# Design review: an antibody Fv against Arabidopsis DJ1C

## The starting interface

The target was protein DJ-1 homolog C (DJ1C) from Arabidopsis thaliana, and the sequence used may represent a single domain of it.

Target sequence: KKVLVPIGYGTEEIEAVVLVDVLRRAGADVTVASVEQKLEVEGSSGTRLLADVLISKCADQVYDLVALPGGMPGAVRLRDCEILEKIMKRQAEDKRLYGAISMAPAITLLPWGLLTRKRTTGHPAFFGKLPTFWAVKTNIQISGELTTSRGPGTSFQFALSLAEQLF

Starting Fv: VH: EVQLVQSGAEVKKPGASVKVSCKASGYTFTSYYIHWVRQAPGQGLEWIGGINPSSGWTFYRRKFQGRVTMTADTSTSTVYMELSSLRSEDTAVYYCAREPYYDSGWDYWGQGTLVTVSS VL: DVQVTQSPSSLSASVGDRVTITCRSSQSLLYSSGKTYLSWYLHKPGKAPQLLIYEVSNRFSGVPDRFSGSGSGTDFTLTISSLQPEDFATYYCQQYYETPYTFGQGTKVEIK

Nothing here was measured: the structures were computed, and every statement about binding was inferred from them. Residues are numbered sequentially along each chain, not by an antibody scheme.

The starting Fv sat over target Ser56 and Lys57. Heavy-chain Glu99 and Asp103 formed salt bridges with that lysine, while heavy-chain Tyr33 and Phe59 and light-chain Tyr101 lay against it. Light-chain Thr99 hydrogen-bonded to the target backbone there and to target Asp60. On one flank, heavy-chain Trp57 covered target Val30, Thr31, Asp52 and Val53. On the other, the light chain met a target helix bearing Glu82, Ile83 and Lys86.

A script chose the replacements, making each mutant from the best design so far, called the incumbent.

## The CDR-L1 and CDR-H2 flanks

The first mutant combined light-chain Y31W and E98F, and predicted binding was greatly reduced. Light-chain Tyr31 had hydrogen-bonded to the backbone of target Val35 and rested against Cys81 and Ile83. Light-chain Glu98 had touched target Ala59 and Ile83 and formed a salt bridge with Lys86. The mutant could not be placed reliably, so its contacts were unknown. Trading a hydroxyl and a charge for added aromatic bulk plausibly hurt, but the blame could not be divided. The starting design remained the incumbent.

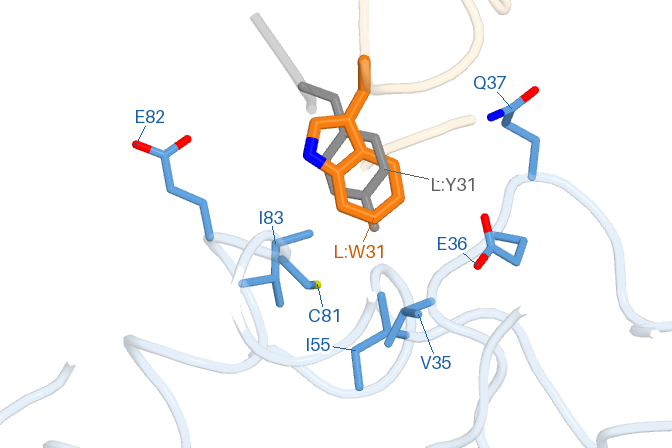
Light-chain Y31W, with the old side chain in gray, the new one in orange, and target residues including Val35, Cys81 and Ile83 in blue. In every panel, a dashed line is a polar contact in that particular model; the text counts only contacts that most of the models share.

Heavy-chain W57Y with light-chain Q27K improved predicted binding, and both were carried forward. Heavy-chain Tyr57 still lay against target Thr31, Asp52 and Val53, although in this model it lacked the tryptophan's contact with Val30 and hydrogen bond to Thr31. Light-chain Lys27 gave up the glutamine's hydrogen bond to target Lys86. Elsewhere, heavy-chain Asp103 gained contact with target Gln37, and light-chain Tyr31 let go of target Val35 and Cys81. These changes, mostly losses, did not readily explain the gain.

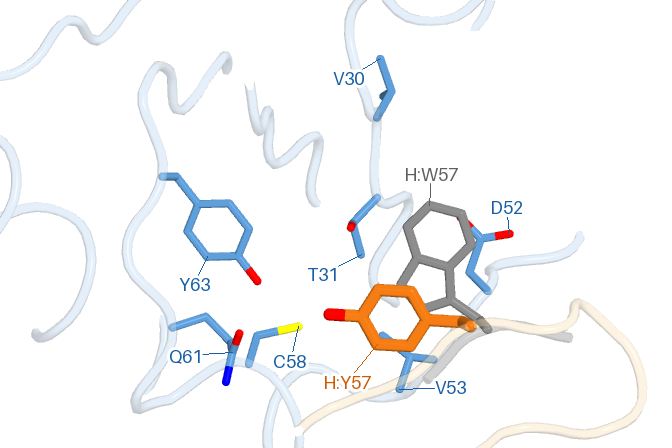
Heavy-chain W57Y beside target Val30, Thr31, Asp52 and Val53.

## CDR-L3 and the heavy-chain framework

Light-chain T99R was predicted to destabilize the complex severely and was dropped. The threonine had fitted against target Lys57, with hydrogen bonds to Asp60 and the backbone of Ser56, Lys57 and Ala59. With arginine, no trustworthy binding arrangement emerged. A long, charged side chain probably could not occupy a site so close to the target's main chain.

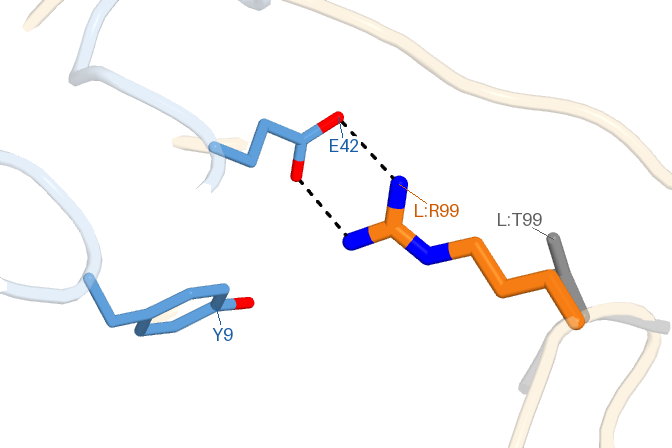
Light-chain T99R with target Tyr9 and Glu42, the earlier binder superposed on the mutant's pose.

Pairing heavy-chain R62Q with the light-chain reversion K27Q left predicted binding essentially unchanged, so the incumbent stayed. Heavy-chain Arg62 had only grazed target Asp60 and Val62, and the glutamine still grazed Asp60. Light-chain Gln27 recovered its hydrogen bond to target Lys86, while target Glu82 lost a bond to light-chain Tyr97 and gained one to the backbone of light-chain Ser32. The result suggested that heavy-chain Tyr57 had driven the earlier gain, though no mutant isolated it.

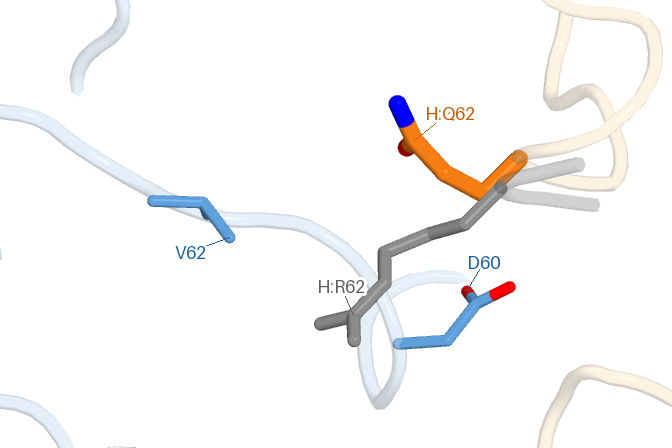
Heavy-chain R62Q near target Asp60 and Val62.

With light-chain T99F, the modelled interaction became far weaker, and the replacement was discarded. The threonine's hydrogen bonds around target Ser56 to Asp60 gave way to a pose too uncertain to interpret. Because uncharged phenylalanine fared like arginine, excess size or loss of the hydroxyl seemed a likelier cause than charge alone.

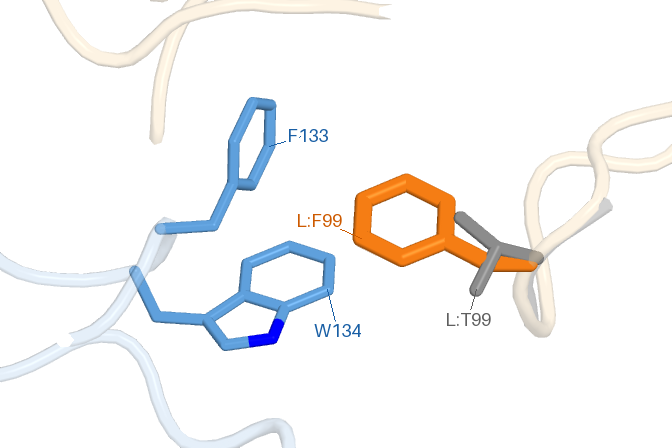
Light-chain T99F with target Phe133 and Trp134, the earlier binder overlaid on the mutant's pose.

## CDR-L1 and the target helix around Glu82

Light-chain L30Y slightly improved predicted binding and entered the incumbent. Leucine and tyrosine alike only brushed target Glu82. The one other change brought light-chain Lys27 near target Lys86, a pairing of like charges, so the contacts left this small gain unexplained.

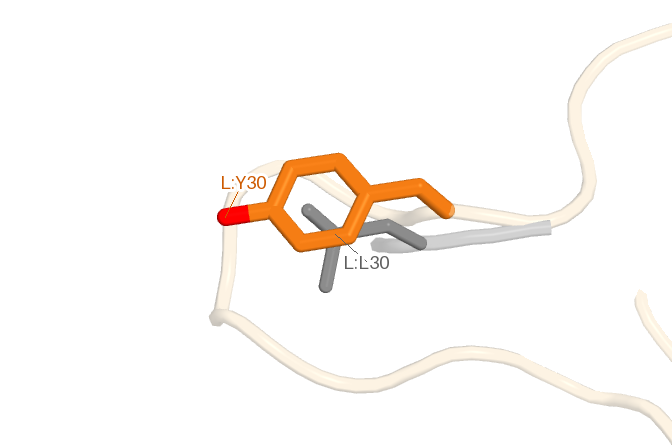
Light-chain L30Y, with no target residue near enough to be drawn.

Light-chain K27E and Y31R together made no appreciable difference to predicted binding, and the pair was not kept. Glu27 turned the like-charge encounter with target Lys86 into a salt bridge. Where light-chain Tyr31 had rested on target Glu82 and Ile83, arginine made only glancing contact with those residues, Gln37 and Ser56. Target Glu82 gained a hydrogen bond from light-chain Ser32 and lost the one from Tyr97. Better charge matching thus brought no net benefit.

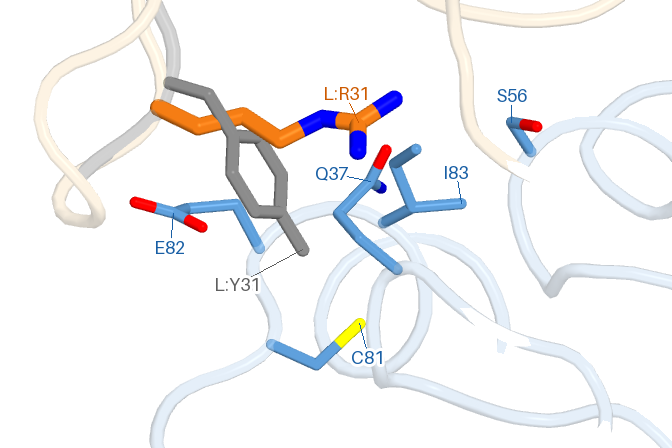
Light-chain Y31R among target Gln37, Ser56, Glu82 and Ile83.

Predicted binding was also unchanged by light-chain S32K, leaving the incumbent in place. The serine's backbone hydrogen bond to target Glu82 was exchanged for packing of the lysine against that residue, and light-chain Tyr31 lost contact with target Ile83. The gain and losses may have balanced.

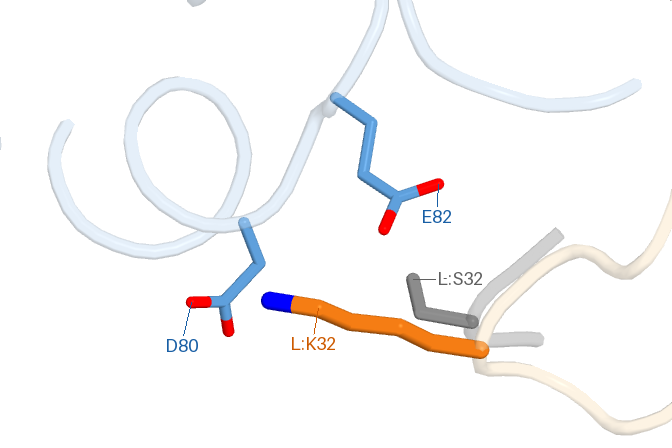
Light-chain S32K beside target Asp80 and Glu82.

When light-chain K27E and S32K were combined, the modelled interaction was about as strong as before, and neither was retained. Glu27 again paired with target Lys86, while Lys32 formed a salt bridge with target Asp80 and kept the backbone bond to Glu82. However, light-chain Tyr31 came off target Ile83, and light-chain Tyr97 lost its bond to target Glu82. Salt bridges at an interface edge compete with water, which may explain why these added so little.

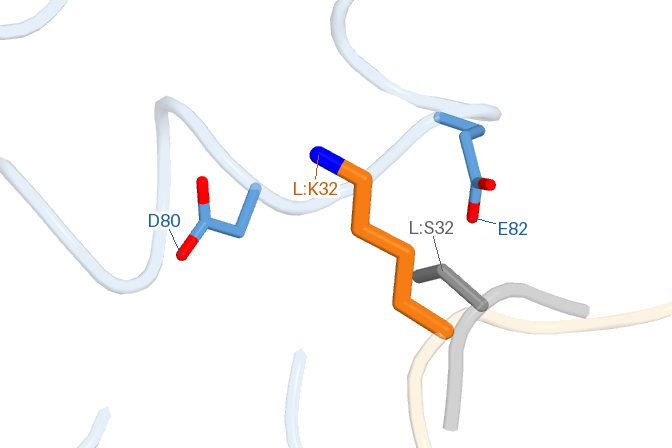
Light-chain S32K, in the mutant also carrying K27E, with target Asp80 and Glu82.

## The center around target Lys57

A mutant carrying heavy-chain Y33F and N52S with light-chain T99K showed sharply reduced predicted binding and was set aside. Heavy-chain Tyr33 and Asn52 had hydrogen-bonded to the backbone of target Leu54 and Asp52, respectively. Phenylalanine lacks the necessary hydroxyl and serine has a shorter reach, but no dependable pose was available to show the consequences. Given the other large residues tried at light-chain position 99, lysine alone might have caused the loss, so the heavy-chain replacements could not be judged.

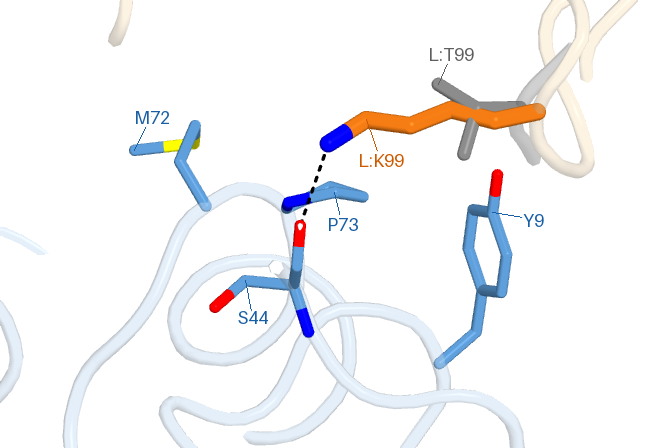
Light-chain T99K with target Tyr9, Ser44, Met72 and Pro73, the earlier binder superposed on the mutant's pose.

Light-chain K27Q, Y30L and T99I were together predicted to destabilize the complex, and the incumbent held. Gln27 regained its bond to target Lys86, and Leu30 still skimmed target Glu82. Ile99 preserved the main-chain hydrogen bond with target Ser56 and lay against Lys57, Ala59 and Gln61, but lost the threonine's other hydrogen bonds. Heavy-chain Tyr57 also lost contact with target Asp52 and a bond to Thr31 seen in the incumbent. Isoleucine is branched like threonine, which may explain why the pose survived and the loss was milder than with larger residues, though its own share was not isolated.

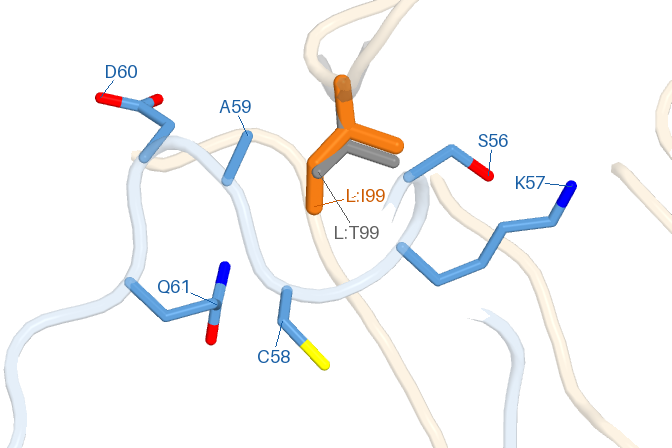
Light-chain T99I against the target stretch from Ser56 to Gln61.

## The rim of the interface

On its own, light-chain Y31R made the modelled interaction slightly stronger, and it was adopted. The tyrosine's packing against target Glu82 and Ile83 again gave way to faint contacts with these residues, Gln37 and Ser56. A hydrogen bond to target Glu82 passed from light-chain Tyr97 to Ser32. Attraction between the arginine and that glutamate may have helped. Since Y31R had been neutral alongside K27E, the salt bridge from position 27 appeared to offer no advantage.

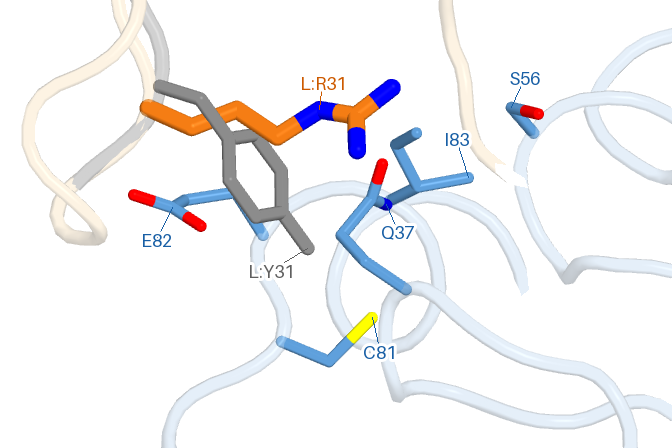
Light-chain Y31R as a single replacement, with target Gln37, Ser56, Glu82 and Ile83.

Light-chain R31S reduced predicted binding, so arginine stayed. Serine made no persistent contact with the target, and neighboring light-chain Ser32 lost its hydrogen bonds to target Glu82, turning to the backbone of Asp80. Heavy-chain Arg62 also approached the similarly charged target Arg90. Position 31 seemed to need enough length to reach the target, as tyrosine and arginine had.

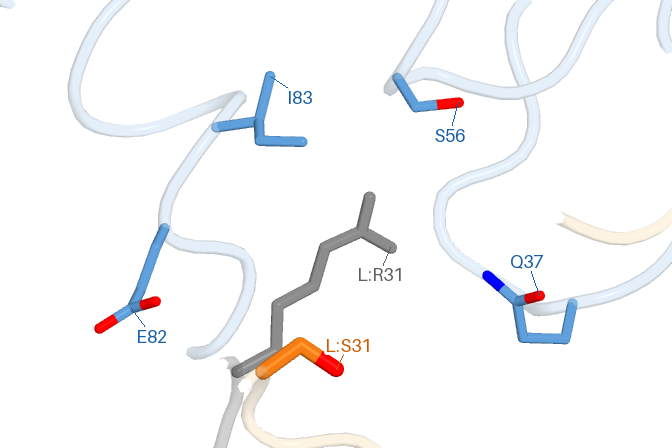
Light-chain R31S shown with target Gln37, Ser56, Glu82 and Ile83.

Heavy-chain R61N with light-chain K27Q and Y30L slightly weakened the modelled interaction and was not taken up. Asparagine lost the arginine's marginal contact with target Asp60. Light-chain Gln27 just reached target Lys86, where lysine had made no stable contact, and neither residue at position 30 engaged the target steadily. The small loss was consistent with undoing L30Y, but such sparse contacts did not establish a cause.

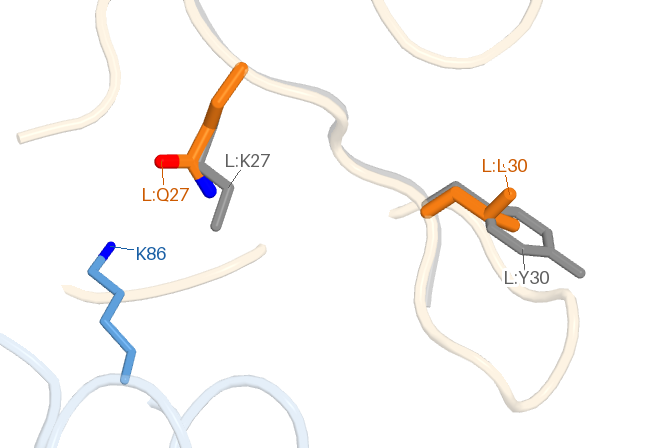
Light-chain K27Q and Y30L, shown with target Lys86.

## The whole interface

The best design carried heavy-chain W57Y and light-chain Q27K, L30Y and Y31R. Its predicted binding was greatly improved over the start, and its interface was modelled with confidence.

Final Fv: VH: EVQLVQSGAEVKKPGASVKVSCKASGYTFTSYYIHWVRQAPGQGLEWIGGINPSSGYTFYRRKFQGRVTMTADTSTSTVYMELSSLRSEDTAVYYCAREPYYDSGWDYWGQGTLVTVSS VL: DVQVTQSPSSLSASVGDRVTITCRSSKSLYRSSGKTYLSWYLHKPGKAPQLLIYEVSNRFSGVPDRFSGSGSGTDFTLTISSLQPEDFATYYCQQYYETPYTFGQGTKVEIK

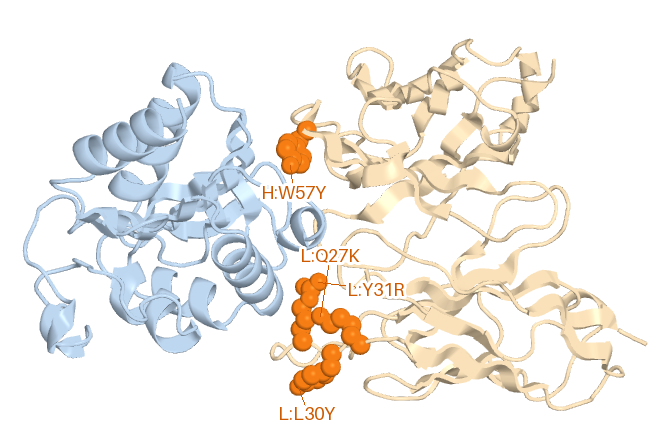
The whole final complex, with the target in pale blue, the binder in pale orange and the side chains that differ from the start as orange spheres.

The predictions favored a close, polar fit around target Ser56 to Asp60. Light-chain position 99 suited threonine, small and able to hydrogen-bond, and every mutant with arginine, phenylalanine, lysine or isoleucine there fared worse. Target Lys57 remained held by acidic heavy-chain Glu99 and Asp103, aromatic heavy-chain Tyr33 and Phe59, and light-chain Tyr101, although none was varied alone.

On the flanks, the favored design placed heavy-chain Tyr57 over target Thr31, Asp52 and Val53, light-chain Ser32 and Tyr97 against target Glu82 and Ile83, and light-chain Glu98 opposite target Lys86. Light-chain positions 30 and 31 showed slight preferences for tyrosine and arginine, respectively, whereas extra salt bridges from positions 27 and 32 brought no predicted gain. In the light chain, the predictions argued against shortening position 31 to serine, combining Trp31 with Phe98 and, most consistently, replacing Thr99.